The target is a bacterial TlpA family protein disulfide reductase.

Target sequence: MKRVANGVLKKLLTCCILTVLLRGTSMPAQSCSTESDPATRTKVGTQMPAFTVTDSDGKTFSLKSQRGKVVVLNFWATWCGPCKYEIPRLEKEIWQRYKSDPNFVMMAIAREQTDKEIVPFQKSSHFSYPIASDPKRSTYGLFAESGIPRSYVVDGDGKILFQTVGYCEGDFDHMKAEIEQALQKPHK

Starting minibinder sequence: QEIEETKYTLYQISDDKYMLEVEIKYENGATKYMAMENATKEEIVKFLRERGLEEAAKEVEKVQ

Nothing here is measured; all structures and effects on binding are computed predictions.

The first trial introduces Lys32Arg+Met36Pro. Binder Lys32 rests against target Cys32 and hydrogen-bonds to the backbone of target Ser33, while binder Met36 grazes target Ser146. In this variant, predicted recognition of the target is poorer than in the starting design, which remains the incumbent. Arg32 moves its hydrogen bond to the backbone of target Val165, and Pro36 makes only marginal contacts. Proline lacks a backbone NH and may disturb the binder's third strand.

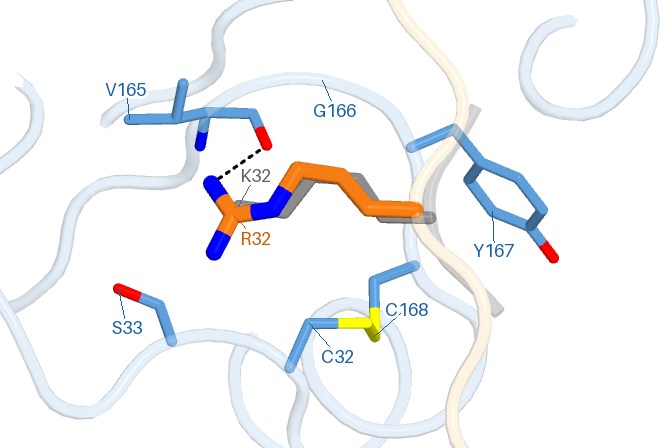
Lys32Arg near target Cys32, Ser33 and Val165, with the old side chain gray, the new one orange and target residues blue. Only one of the repeated predictions is pictured each time, with dashes for its possible hydrogen bonds; the text counts only contacts that most of the models share.

In Leu10Phe+Asn28Ser, the original leucine meets target Val4 and Ala5 through packing and backbone hydrogen bonds; the asparagine touches target Gln30 and bonds to the Ser31 backbone. The resulting sequence is predicted to bind about as tightly, and the incumbent stays. Phe10 has no stable target contact and Ser28 only brushes target Gln30, losses that leave the neutral result unexplained.

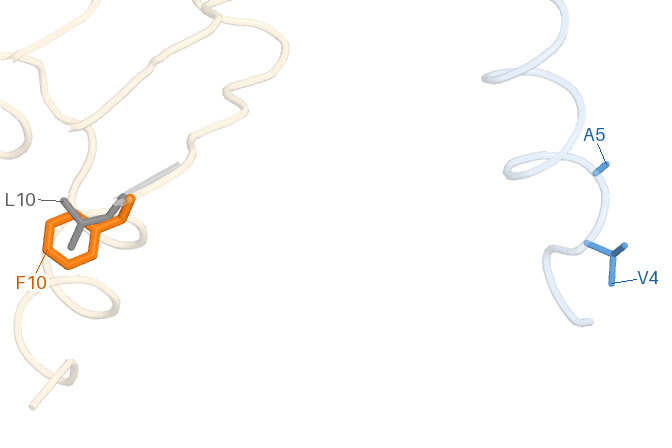
Leu10Phe beside target Val4 and Ala5.

Tyr26Val+Tyr33Trp replaces Tyr26, which lies against target Cys32, and Tyr33, which sits among target Pro82, Tyr85 and Tyr167. The binder's computed affinity falls. Trp33 keeps those partners and the backbone bond to target Tyr167, but Val26 scarcely reaches target Cys32, which binder Gln1 also releases. Reduced packing around this cysteine is a plausible cause.

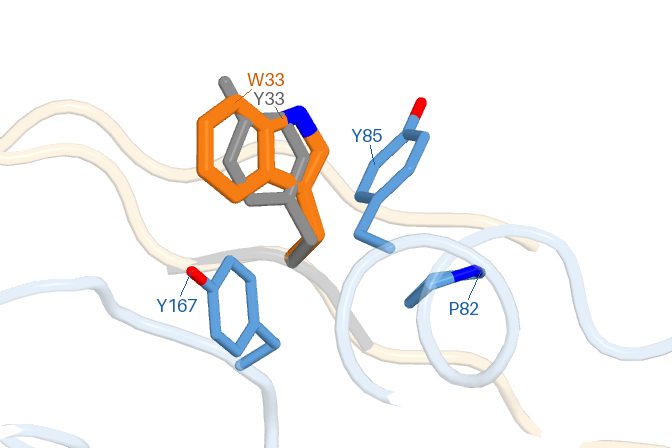
Tyr33Trp with target Pro82, Tyr85 and Tyr167.

Asn28Leu+Ala56Gly alters the loop asparagine that engages target Gln30 and Ser31, and a helical alanine at the fringe of target Leu9. Swapping in the pair is expected to leave a comparable binder, and it is not retained. Leu28 loses the hydrogen bond, and both new residues touch the target only lightly, suggesting that this bond is dispensable.

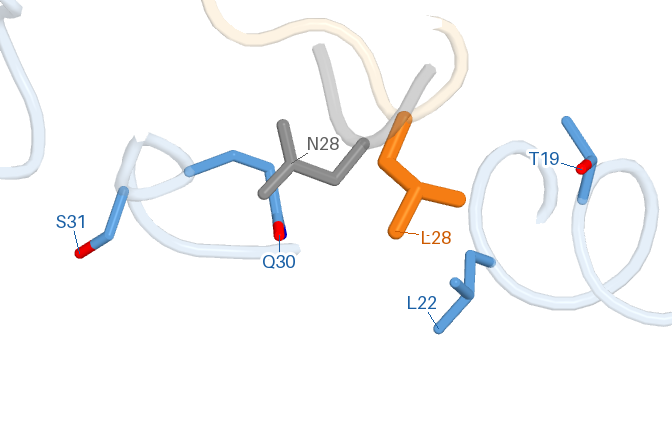
Asn28Leu near target Gln30 and Ser31.

Tyr33Leu+Lys46Asn changes the tyrosine lying among target Pro82, Tyr85 and Tyr167, and a helical lysine that skims target Glu145. Modelled recognition roughly equals that of the incumbent, which stands. Leu33 preserves the tyrosine's contacts, Asn46 has no lasting partner, and binder Met34 gains contact with target Val165. An aliphatic side chain apparently suffices at position 33.

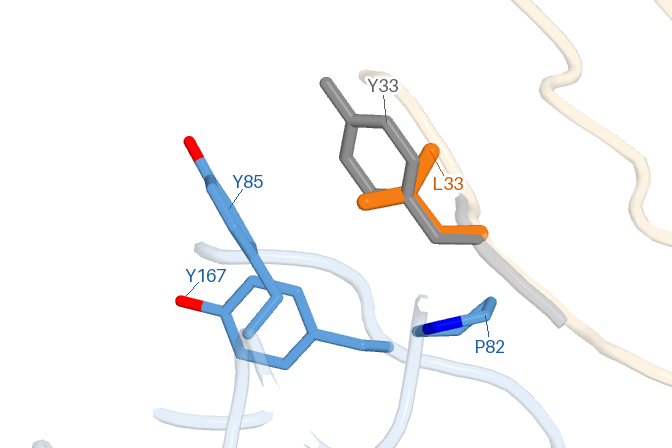
Tyr33Leu with target Pro82, Tyr85 and Tyr167.

Next comes Gln1Ile+Leu10Glu+Gln12Ser. Binder Gln1 contacts target Ser31 and Cys32; in the first strand, Leu10 pairs with the backbone of target Val4 and Ala5, and Gln12 with that of target Lys2. This sequence is predicted to bind more loosely. The binder shifts, Ile1 keeps only faint contacts, and Glu10 and Ser12 disengage. A carboxylate probably suits the nonpolar Val4 and Ala5 poorly, although its effect is not isolated.

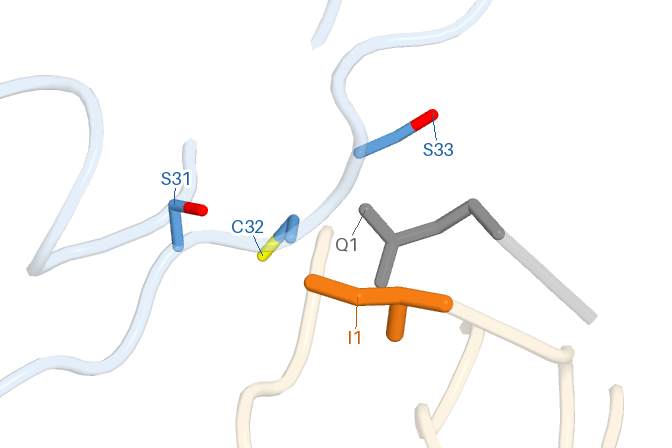
Gln1Ile near target Ser31, Cys32 and Ser33.

Ala30Arg+Met34Asn modifies the third strand, where Ala30 nestles against target Gln30 and Cys32, and Met34 lightly borders target residues including Pro82, Ile148 and Val165. Predicted affinity falls sharply. No reliable placement of the binder emerges, so contacts cannot explain the loss. Crowding by arginine and removal of a nonpolar methionine are both possible causes.

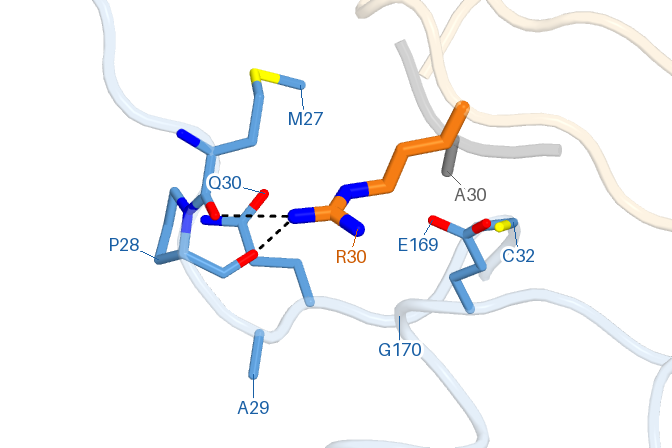
Ala30Arg with target Gln30, Cys32 and Glu169.

In Glu5Asp+Leu10Val, the original glutamate touches target Val8 and forms a salt bridge with target Lys10, while the leucine adjoins target Val4 and Ala5. The exchange is expected to give a similarly good binder and is not carried forward. The shorter Asp5 loses the salt bridge, whereas Val10 keeps both packing and backbone bonds, consistent with valine's nonpolar character and preference for strands.

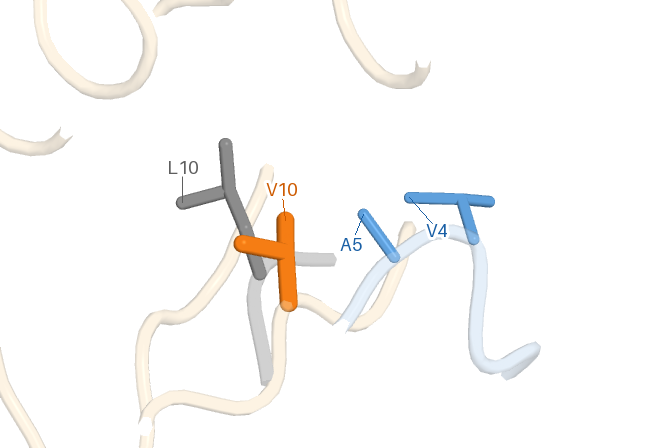
Leu10Val beside target Val4 and Ala5.

Lys7Met+Glu27Tyr replaces a strand lysine resting on target Val8 and a loop glutamate just reaching target Lys11. Computed recognition is essentially level with the incumbent, which is kept. Met7 maintains the valine contact, and Tyr27 bonds to the backbone of target Lys11 and leans on target Leu13. Binder Gln1 loses its bond to target Ser31, so small gains and losses may cancel.

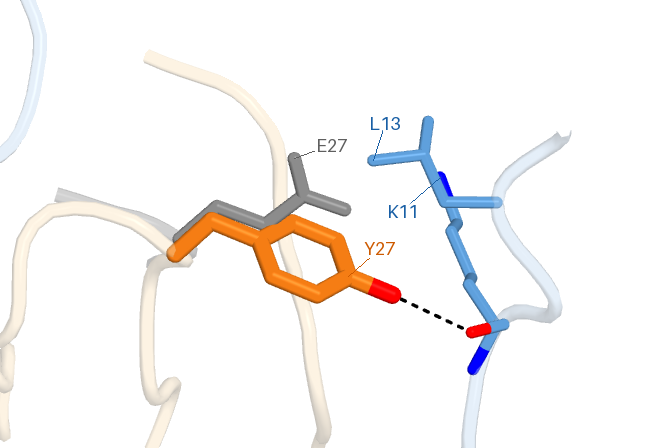
Glu27Tyr with target Lys11 and Leu13.

Glu27Phe+Glu37Arg+Arg51Leu alters separate regions. Binder Glu27 grazes target Lys11; Glu37 hydrogen-bonds to target Trp79 and touches target Ile148; helical Arg51 forms a salt bridge with target Asp37. The sequence is modelled as binding more loosely. Phe27 reaches target Leu13, but Arg37 loses the tryptophan hydrogen bond and Leu51 the salt bridge. That missing bridge, or the positive charge introduced beside target Arg111, may be responsible.

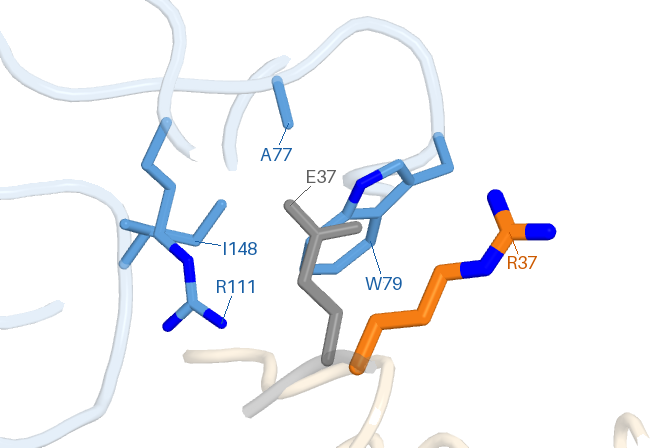
Glu37Arg near target Trp79, Arg111 and Ile148.

In Val22Ile+Thr31Ile+Lys32Arg, Val22 has no persistent target partner, Thr31 skirts target Cys32 and Tyr167 through Glu169, and Lys32 engages target Cys32 and Ser33. Predicted affinity rises, and this variant becomes the incumbent. Arg32 bonds to the backbones of both target Ser33 and Val165, and binder Met34 settles against that valine; neither isoleucine adds contacts. Arginine's branched hydrogen-bonding group may link these target segments while the isoleucines stabilize the binder's sheet. The earlier loss with Arg32 may therefore reflect its proline companion.

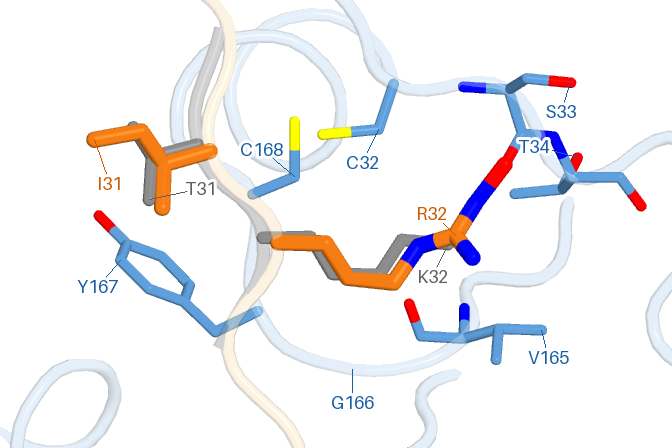
Lys32Arg and Thr31Ile near target Cys32, Ser33, Val165 and Tyr167.

Gln1His+Gln12Ile+Ile13Leu is made on this new background. Binder Gln1 and Ile13 brush target Ser33 and Met1, respectively, and Gln12 contacts target Lys2 and Val4. These substitutions are expected to leave a weaker binder. His1 stays peripheral, Ile12 retains its partners, and Leu13 closes onto target Met1. The cost may be indirect, since binder Tyr18 releases target Val4 and binder Glu37 loses its bond to target Trp79.

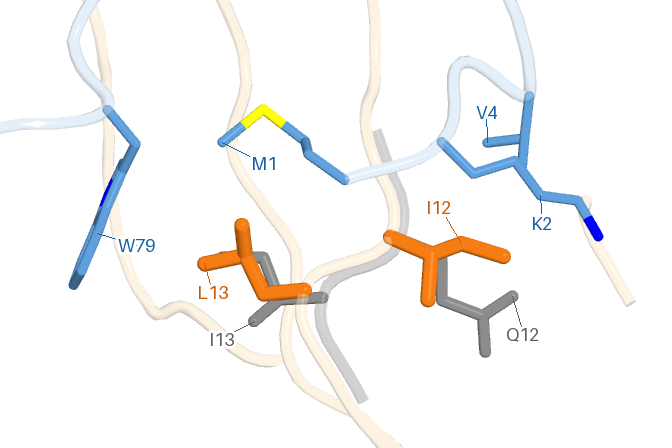
Gln12Ile and Ile13Leu with target Met1, Lys2 and Val4.

Thr6Leu+Ala30Arg changes a threonine paired with the backbone of target Leu9 and the alanine against target Gln30 and Cys32. Predicted recognition is far poorer than in the incumbent. Leu6 adds packing with target Leu9, and binder Arg32 gains a salt bridge to target Asp171. However, Arg30 loses target Gln30, and binder Asn28 its bond to target Ser31. Both trials containing Arg30 show large losses, suggesting too little room for it.

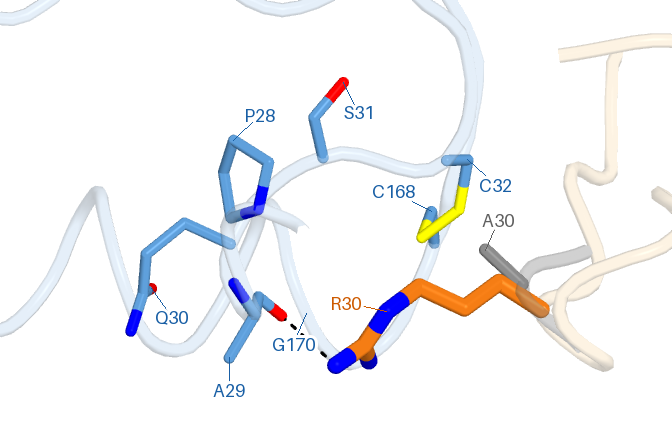
Ala30Arg among target Gln30, Ser31, Cys32 and Cys168.

In Thr9Tyr+Tyr26Thr, the original threonine lies against target Arg3 and Asn6, and the tyrosine against target Cys32. This sequence is computed to bind much more loosely. Tyr9 keeps the same partners, but Thr26 hardly reaches the cysteine, binder Ala30 loses its packing, and binder Glu21 its bond to target Gly81. As with Val26, a smaller side chain may leave the region around target Cys32 unsupported.

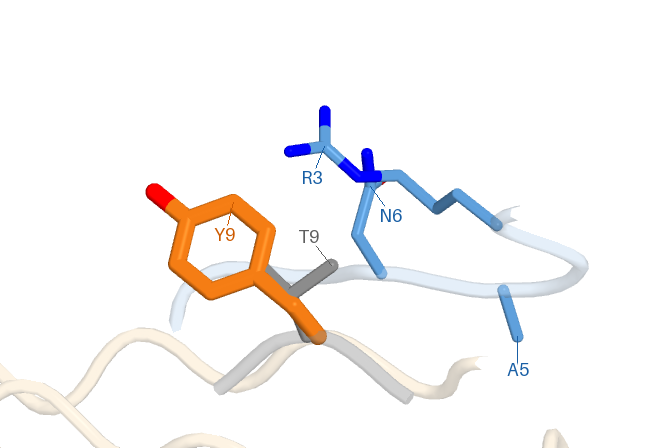
Thr9Tyr beside target Arg3, Ala5 and Asn6.

Glu37Ala+Ala56Val replaces a glutamate that hydrogen-bonds to target Trp79 and adjoins target Arg111, and an alanine grazing target Leu9. The binder's modelled affinity rises, and both substitutions enter the incumbent. Ala37 still rests on the tryptophan and bonds through its backbone to target Arg111, while Val56 now fits against target Leu9. Added nonpolar packing may contribute, and the glutamate's hydrogen bond appears unnecessary, but the individual effects are unresolved.

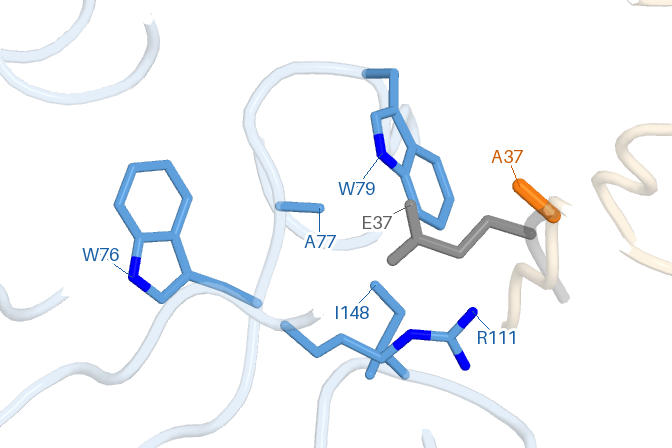
Glu37Ala near target Trp79, Arg111 and Ile148.

Gln1Lys+Leu10Phe alters Gln1, now against target Cys32, and Leu10, paired with target Val4 and Ala5. Swapping these in is predicted to leave a much weaker binder. Lys1 merely skims target Ser33, Phe10 disengages, and the binder shifts. Phenylalanine again seems to disrupt strand pairing, but its earlier trial was neutral, so the size of this loss may depend on Lys1 or the changed background.

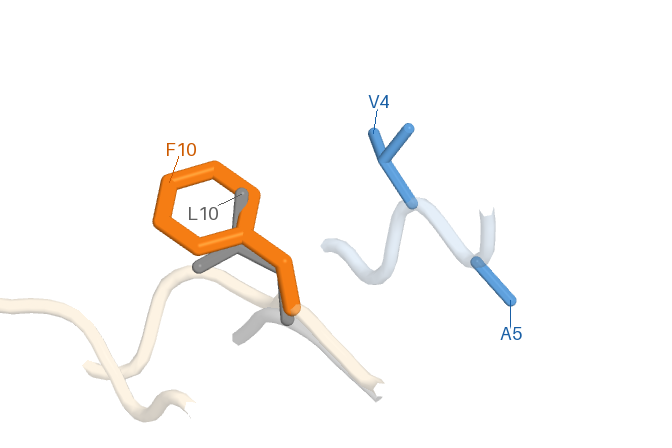
Leu10Phe with target Val4 and Ala5.

Thr6Val+Gln12Lys changes first-strand residues that pair with the backbones of target Leu9 and Lys2, respectively. Predicted recognition about matches that of the incumbent, which remains. Both pairings persist, Lys12 touches target Val4 as glutamine does, and binder Glu55 regains contact with target Leu9. The tolerance probably reflects bonds made through the main chain.

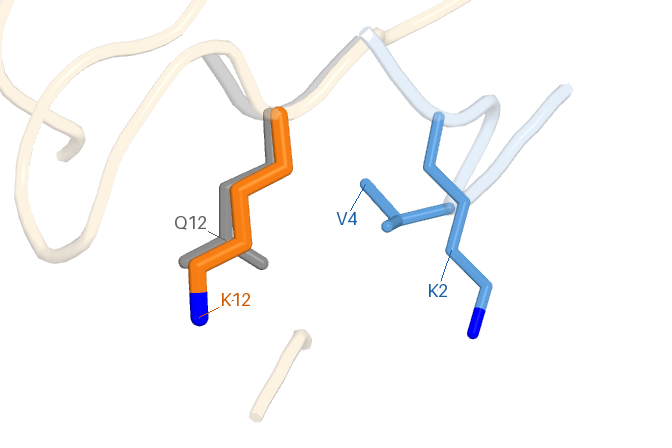
Gln12Lys beside target Lys2 and Val4.

In Thr6Val+Met36Glu, the threonine pairs with target Leu9, and the methionine lies loosely beside target Trp79, Ser146 and Gly147. The sequence is predicted to bind more tightly and becomes the incumbent. Val6 keeps its pairing, while Glu36 forms a salt bridge with target Arg111, contacts target Ser146 and bonds to the Gly147 backbone. Binder Met34 and Phe47 also close onto this target loop. Since Val6 was neutral alongside Lys12, charge pairing by Glu36 is the likelier explanation, though it is not tested alone.

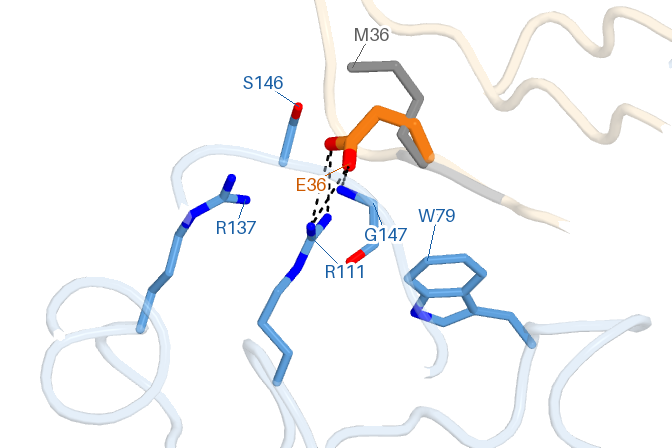
Met36Glu near target Arg111, Ser146 and Gly147.

The best design overall carries Thr6Val+Val22Ile+Thr31Ile+Lys32Arg+Met36Glu+Glu37Ala+Ala56Val. It is predicted to bind far better than the starting design, with a confidently modelled interface.

Final sequence: QEIEEVKYTLYQISDDKYMLEIEIKYENGAIRYMAEANATKEEIVKFLRERGLEEVAKEVEKVQ

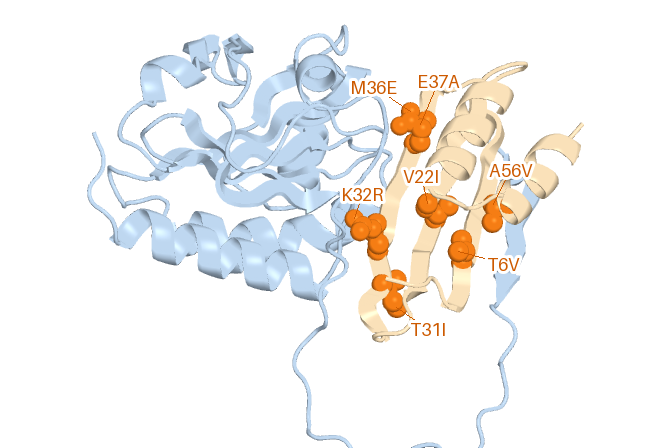
The final complex, with the target pale blue, the binder pale orange and side chains differing from the start as orange spheres.

The predictions favor a binder that pairs backbones with the target along two strands: binder residues 4 to 12 with the target's N-terminal segment, and binder residues 33 and 35 with target Tyr167 and Ile148. At binder position 10, leucine or valine preserves this pairing, whereas phenylalanine and glutamate lose it. Position 33 accepts tyrosine or leucine against target Pro82, Tyr85 and Tyr167. Around target Cys32, the preferred binder residues are a large Tyr26 and a small Ala30.

The predicted gains, all from combined substitutions, accompany an arginine at binder position 32 that reaches the target backbone, a glutamate at 36 facing target Arg111, an alanine at 37 against target Trp79, and a valine at 56 against target Leu9. The predictions also favor keeping the binder's nonpolar Met34 and the salt bridge from its Arg51 to target Asp37. With the same uncertainty about individual effects, they argue against arginine at binder positions 30 or 37, proline at 36, and a small side chain at 26.